# Fitting a helical minibinder to Rsd/AlgQ

A protein surface that mixes hydrocarbon with charge poses a double problem. A binder must cover the nonpolar side chains closely enough to displace water, while leaving each charged group either solvated or paired. The regulator of RNA polymerase sigma(70) subunit Rsd/AlgQ, from Gammaproteobacteria, presents such a site, with phenylalanine, valine and alanine among the acidic and other polar residues of its helices.

The target sequence, which may be one domain of the protein: MLAEAIIPEGVHSKALPDLVTKLYLERGTLLRRLHAIDLRPRPIAERLHQLEELCQSLVDYFALGHFEVFTALRTHRHGTRLRRLLSELDDPLADTARIAVEFNDRYGGERTRRFDQLPRDIEQLRAALVARLELEDRLLATLRA

The starting minibinder, of 86 residues: MELEEAIREVEESSDDEEAFRLIAKYFYVILRNYDPEFLELIREFLELVKRFLRESPDLSPNRVLILRLMIKVLERKIRRFEEEMQ

Here is the predicted structure of the unmutated complex.
């Protein structure tokens, strides 16, 4: 499962409060770049640059989530409740990551030339991010309980 | 030097579970490495991960997605180093 990245023996996780702070900072950058994408006519070079920045933020955000935040949550001393919640959210989290990776495949490479599907793909990405942020917030809320 | 040993260790592993574990281990080492001197080894590791993904048809869908995300992280790290050097 995407939230179950393996931490090899001898590799430690960063402190969880620092990771959560970094996650919220990267979330802001990602949302700002996503909101900057409008569908008004633009020079193709400007559109490619916007998509490149967005796709970079997608990789940064989802990698931070999967490889650092969720891994730290799994290795922290937690009660049965958090472990069950992580298990319940594995598939929904993976679904959002799949949509982000697929978006990155279509728009993150130097060879992307097809923008006719961009309105639909942006809408799908926005919906995935709304769902992703809600899932992440449910996980993080259990740390305060 | 640590990456050179990592690549050989993954190539010498006896099954997909061990290879995946080693890839994850050394991926975390790379996440913390910011030195452009290792750029060629990071490129070699990227190709190793791509090859593993192609040659391991029995990987779970979640592990396939994890490897695809690792590939994108490595590609992004390589691009950053190339920009710094040029």
């Amino acid at each position: 499962m995407l939230a179950e990245a393996i931490i090899p023996e001898g590799v430690h996780s960063k402190a969880l409060p620092d990771l959560v702070t970094k996650l919220y900072l990267e979330r802001g950058t990602l949302l700002r770049r996503l909101h900057a994408i409008d569908l008004r006519p633009r020079p193709i070079a400007e559109r490619l640059h916007q998509l490149e920045e967005l796709c970079q933020s997608l990789v940064d955000y989802f990698a931070l989530g999967h490889f650092e935040v969720f891994t730290a949550l799994r290795t922290h001393r937690h009660g049965t409740r958090l472990r069950r919640l992580l298990s319940e959210l594995d598939d929904p989290l993976a679904d959002t990551a799949r949509i982000a990776v697929e978006f990155n495949d279509r728009y993150g490479g130097e060879r992307t030339r097809r923008f006719d599907q961009l309105p639909r793909d942006i809408e799908q990405l926005r919906a995935a991010l709304v769902a992703r942020l809600e899932l992440e917030d449910r996980l993080l809320a259990t740390l305060r309980a | 030097m640590e990456l050179e040993e990592a690549i050989r260790e993954v190539e010498e592993s006896s099954d997909d579970e061990e290879a995946f574990r080693l890839i994850a281990k050394y991926f975390y080492v790379i996440l913390r490495n910011y030195d452009p001197e290792f750029l060629e080894l990071i490129r070699e590791f990227l190709e190793l991960v791509k090859r593993f993904l192609r040659e391991s048809p029995d990987l779970s869908p979640n592990r396939v997605l994890i490897l695809r995300l690792m590939i994108k992280v490595l590609e992004r790290k390589i691009r950053r180093f190339e920009e710094e050097m040029q």

All structures and outcomes here are computed predictions, and none comes from an experiment. In each round a script makes one swap in the best design so far, called the reference, and the variant is compared with it.

## The contact faces of helices 2 and 4

The starting binder meets the target with its second and fourth helices.

Round 1 makes the swap R63K in helix 4, which is predicted to be neutral. Neither arginine nor lysine holds a steady contact with the target, and the positive charge is conserved. Binder N62 loses its contact with target M1 at no apparent cost. The starting design remains the reference.

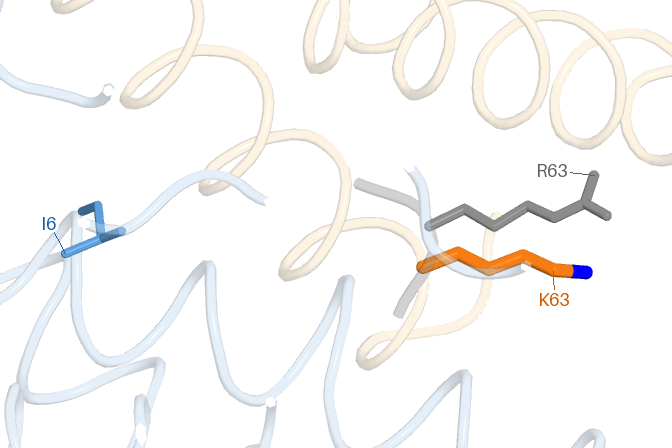
R63K near target I6, with the old side chain in gray, the new one in orange and the target in blue. Only one of the repeated predictions is pictured each time, with dashes for its possible hydrogen bonds; the text follows the consensus of the predictions, so the two can differ.

Round 2 tries Y28M in helix 2, and the predicted effect is neutral. The tyrosine rests against target F67 and hydrogen bonds to its backbone and to target T71. Methionine gives up both bonds but touches target I6 and F67, while binder L31 reaches target E68. The added packing may offset the lost bonds. Tyrosine stays.

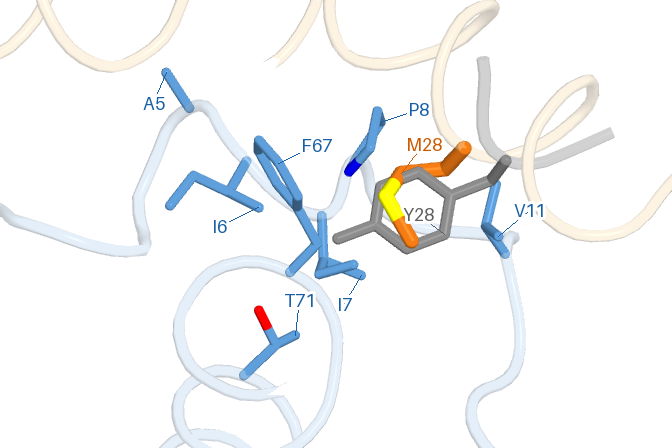
Y28M among target residues including I6, F67 and T71.

In round 3, L65G in helix 4 is expected to give a much weaker binder. The leucine lies across target A94, A97, R98 and V101, whereas the glycine variant cannot be placed on the target with confidence. Glycine offers no side chain for packing and tends to destabilize helices, and either effect could contribute. The swap is discarded.

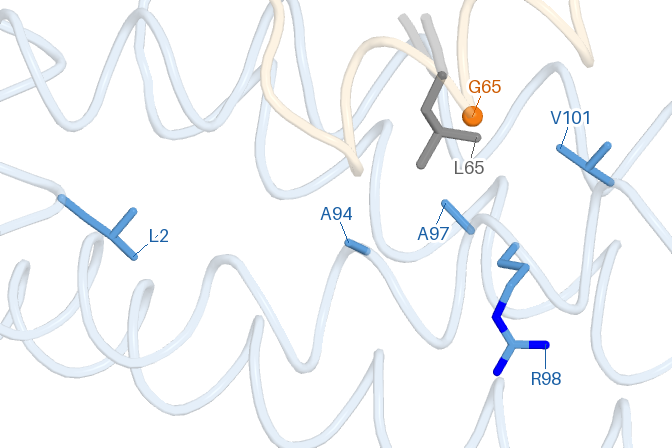
L65G with target L2, A94, A97, R98 and V101.

Round 4 introduces F27W in helix 2, a swap predicted to be deleterious. Both rings lean on target F67. Elsewhere, binder F20 and Y28 gain contacts with target A5 and I6, respectively, but binder L65 loses target V101. The larger ring may disturb the seating of the helices, and it is not kept.

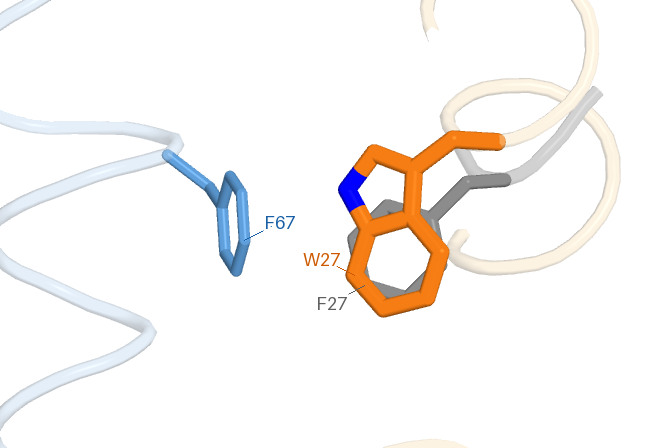
F27W beside target F67.

## The polar patch at target N104 and D105

With R68Y in helix 4, the round 5 variant is expected to be a far weaker binder. Arginine touches target V101 and forms a salt bridge with target D105. Tyrosine keeps the first contact and hydrogen bonds to target N104, but cannot supply the charge. Binder K72, one helical turn away, also loses its hold on target N104 and D105. The new hydrogen bond thus seems to come at the expense of a wider polar network, and arginine is retained.

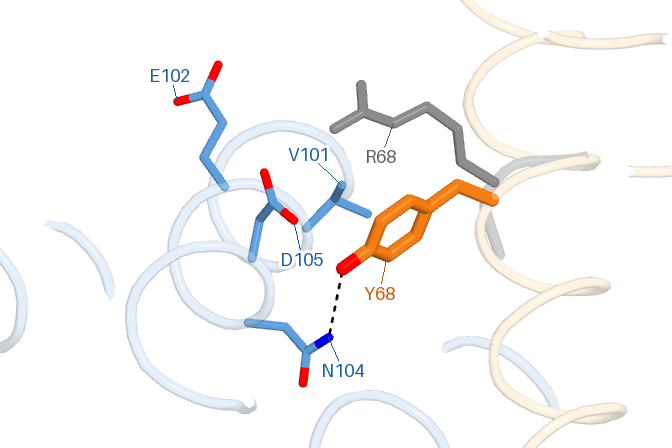
R68Y with target V101, E102, N104 and D105.

Round 6 tests K72V in the same helix, and it is predicted to be strongly deleterious. Lysine lays its long chain against target V59 and N104, hydrogen bonds to the latter and pairs with target D105. Valine preserves only the contact with target V59. New hydrogen bonds, from binder N62 to target D90 and from binder R76 to the backbone of target Q56, apparently cannot make up for the lost reach and charge. The reference stands.

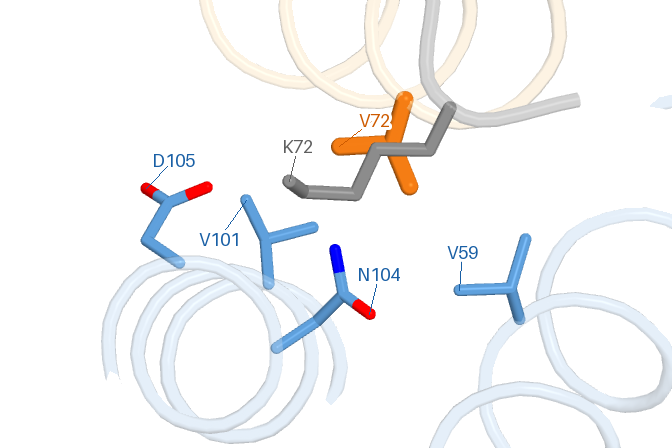
K72V with target V59, V101, N104 and D105.

## Toward the two ends of helix 4

In round 7, L65T is predicted to be beneficial. Threonine keeps the leucine's contacts with target A97 and R98 and releases target A94 and V101, which are taken up by binder N62 and L69, respectively. Farther off, binder Y28 gains target P8 but loses its bond to the backbone of target F67. Binder N62 also leaves target M1, and binder R76 leaves target V59.

Read alongside the glycine result, this suggests that binder position 65 needs a side chain, but that a compact one lets its neighbors settle against the target. The L65T variant becomes the reference.

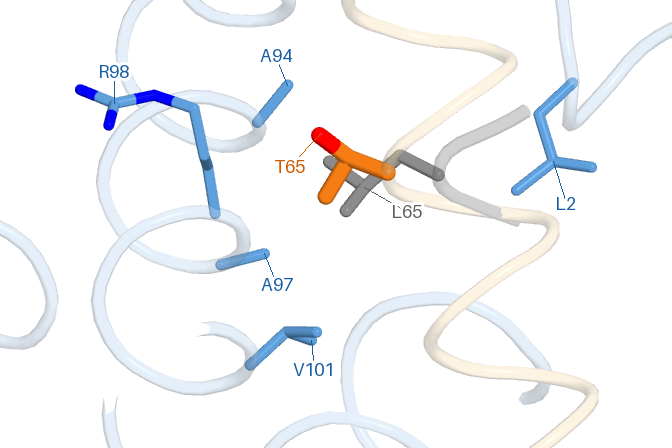
L65T with target L2, A94, A97, R98 and V101.

Round 8 brings R80K, near the far end of helix 4, with a neutral predicted effect. Neither side chain engages the target steadily in this pose. Binder Y28 regains its bond to the backbone of target F67 and loses contact with target P8 and V11, with no evident net effect. Arginine stays.

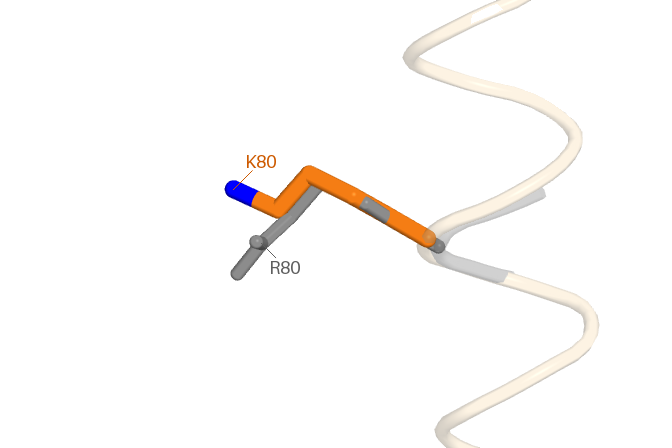
R80K, with no target residue close enough to be drawn.

## The surface around target F67

Round 9 makes F27V in helix 2, and the variant is expected to be a stronger binder. Valine touches target F67 as phenylalanine does, but the binder shifts its position. Binder Y28 now meets target E68, binder L69 meets target A63, and binder V73 meets target V59. Contacts from binder Y28 to target P8 and from binder I66 to target L2 disappear.

Since tryptophan here is predicted to weaken binding, a reasonable inference is that bulk at this position keeps the helices from seating well. F27V joins L65T in the new reference.

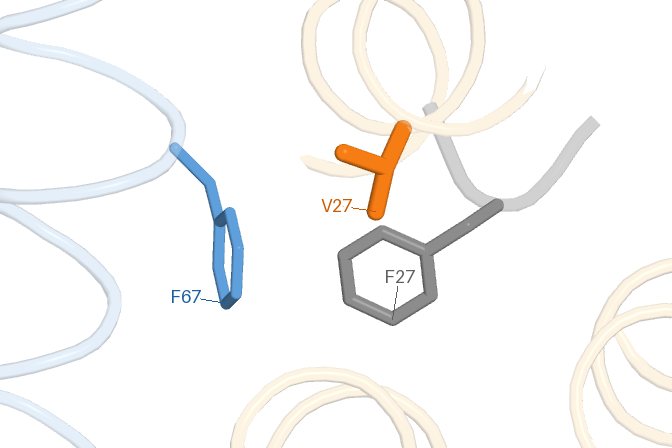
F27V beside target F67.

In round 10, Y28D in helix 2 is predicted to be deleterious. In the current reference, tyrosine lies against target E68 and T71. Aspartate touches target F67 instead and puts a negative charge close to that of target E68. Repulsion is a plausible cause, given that uncharged methionine is tolerated in the starting design. Tyrosine is retained.

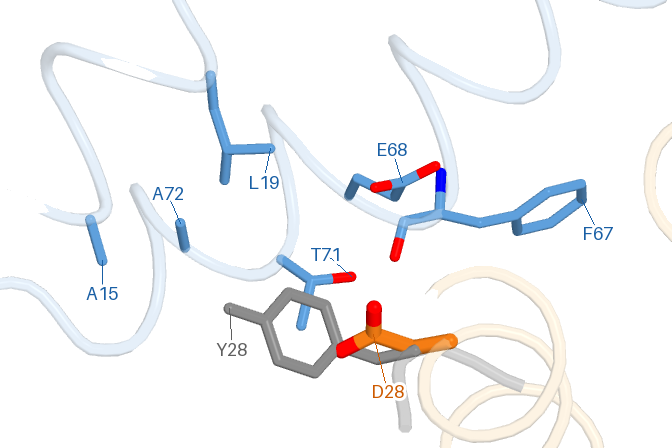
Y28D among target residues including F67, E68 and T71.

The round 11 swap, M70A in helix 4, is predicted to be neutral. Alanine still reaches target F67, the methionine's partner, although binder L31 loses its contact with that residue. The long side chain appears dispensable, but with no gain the reference is unchanged.

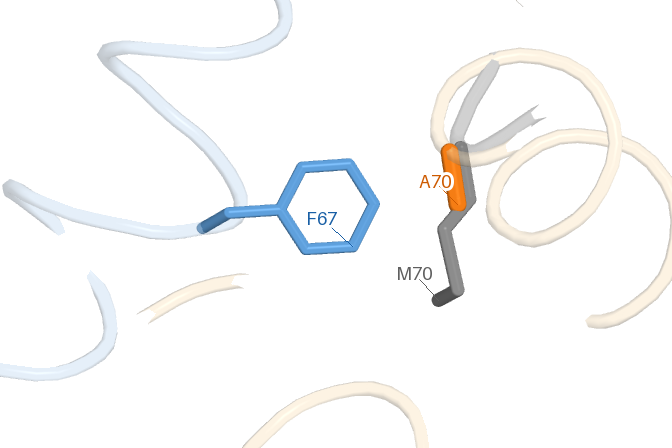
M70A beside target F67.

Round 12 puts L69M into helix 4, and a much weaker binder is expected. Leucine nestles among target F62, A63, H66, F67 and V101. Methionine loses target A63 and H66, while binder K72 picks up target V101. Because leucine and methionine are both hydrophobic and similar in size, the difference probably lies in shape: a branched side chain may fill this hollow better than a flexible, linear one. Leucine stays.

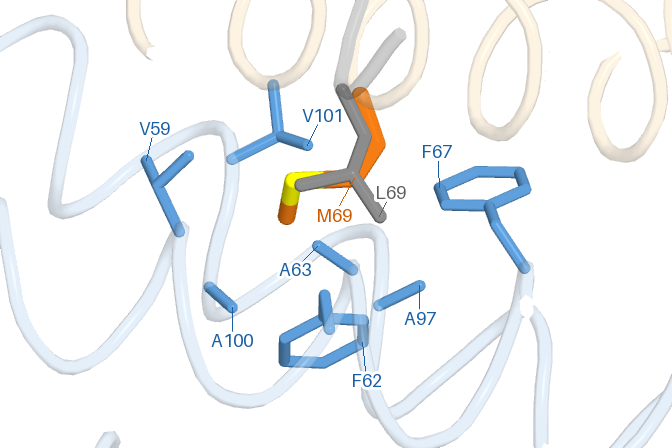
L69M among target residues including F62, A63, F67 and V101.

For V73A, one turn along helix 4, round 13 predicts a neutral effect. Valine contacts target V59, A63 and F67, whereas alanine only grazes the first two. The contacts do not explain why this loss is tolerated. The swap is not carried forward.

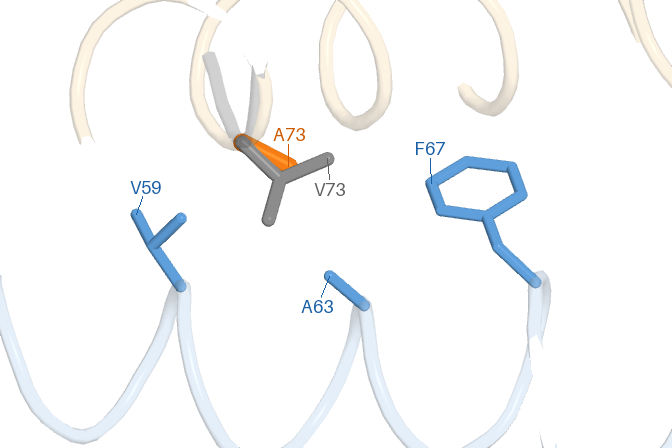
V73A with target V59, A63 and F67.

## Along the target helix from E68 to D60

Round 14 tries R32F in helix 2, which is predicted to be strongly deleterious. Arginine rests on target L19, while phenylalanine meets target V11 and E68 in a shifted pose. Binder V27, L31 and L69 lose target F67, E68 and A63, respectively, though binder K72 gains target V101. Accommodating the ring seems to pull other side chains off their partners, and the swap is dropped.

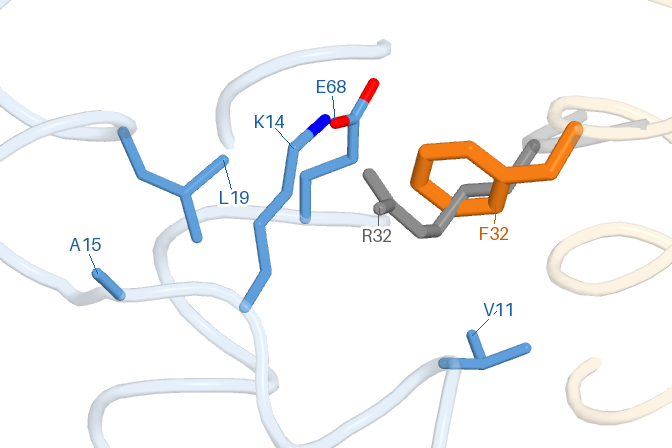
R32F with target V11, K14, A15, L19 and E68.

In round 15, the helix 4 variant L69T is expected to be a far weaker binder. Leucine's fit among target F62, A63, H66, F67 and V101 gives way to a complex too uncertain to interpret. Threonine is branched, but presumably too short and polar for this hollow. Together with the methionine result, this points to a need for both shape and hydrophobicity. Leucine remains.

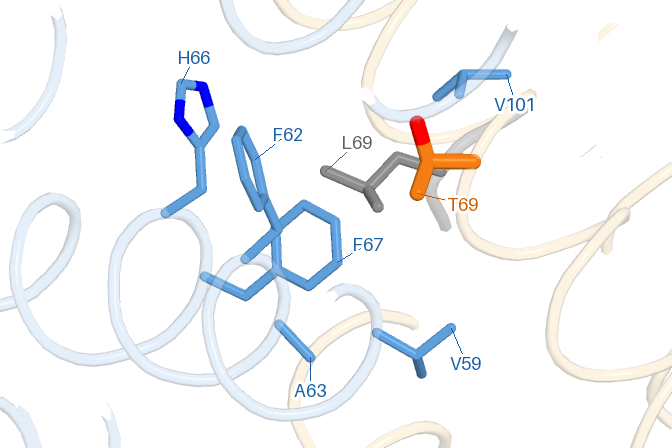
L69T with target V59, F62, A63, H66, F67 and V101.

Round 16 introduces L31S in helix 2, and its predicted effect is strongly deleterious. Leucine lies against target F67 and E68, but serine makes no lasting contact. The binder moves, and its V27, Y28 and L69 lose target F67, T71 and A63, respectively, while its K25 finds target P8. The leucine, which is kept, may brace helix 2 in a position that serves both helices.

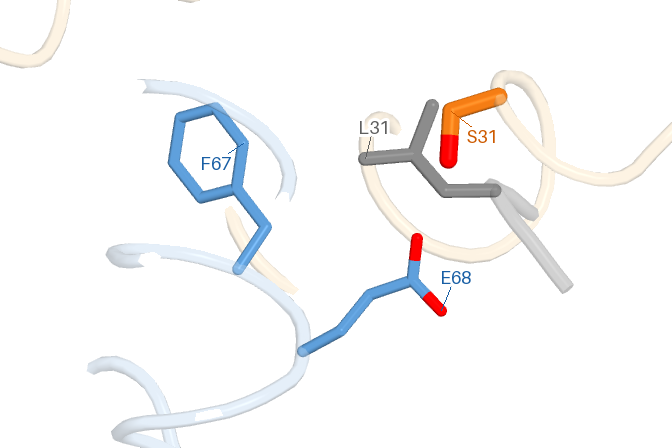
L31S beside target F67 and E68.

In round 17, R80Y in helix 4 is predicted to be neutral. In this reference, unlike that of round 8, the arginine forms a salt bridge with target D60, and tyrosine finds no steady partner. The bridge may matter little because binder R76 also pairs with that aspartate. The reference is unchanged.

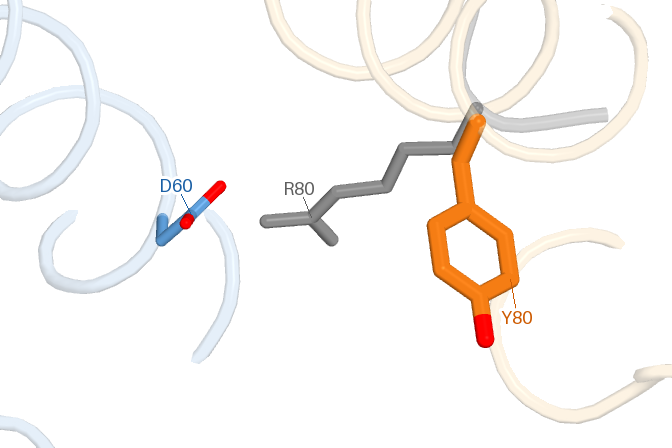
R80Y near target D60.

## The interface as a whole

The best design carries L65T and F27V. Its interface is modelled with confidence, and it is expected to be a stronger binder than the starting design.

Its sequence: MELEEAIREVEESSDDEEAFRLIAKYVYVILRNYDPEFLELIREFLELVKRFLRESPDLSPNRVTILRLMIKVLERKIRRFEEEMQ

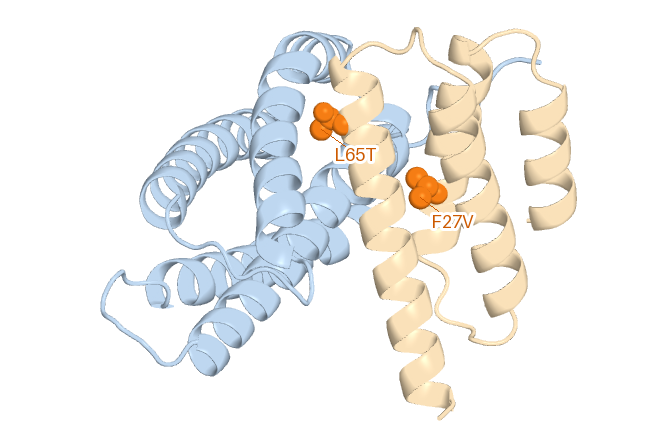
The final complex, with the target in pale blue, the binder in pale orange and the changed side chains, V27 and T65, as orange spheres.

The predictions favor a binder that fits closely around target F67 and the adjoining hollow. Binder L69 fills that hollow, and neither methionine nor threonine can stand in for it. On helix 2, they favor hydrophobic leucine over serine at position 31 and arginine over phenylalanine at 32. Near target V101, N104 and D105, they favor long, positive side chains at binder positions 68 and 72, although of these only K72 forms a salt bridge in the final model.

At binder positions 27 and 65, the predictions prefer compact valine and threonine, apparently because they let neighboring residues seat better. Binder positions 63, 70, 73 and 80 tolerate the individual swaps tried, as does 28 with methionine. The binder features to avoid are a bulky ring at 27, glycine at 65, a negative charge at 28 beside target E68, and swaps that win a local contact while dislodging the side chains that carry the interface.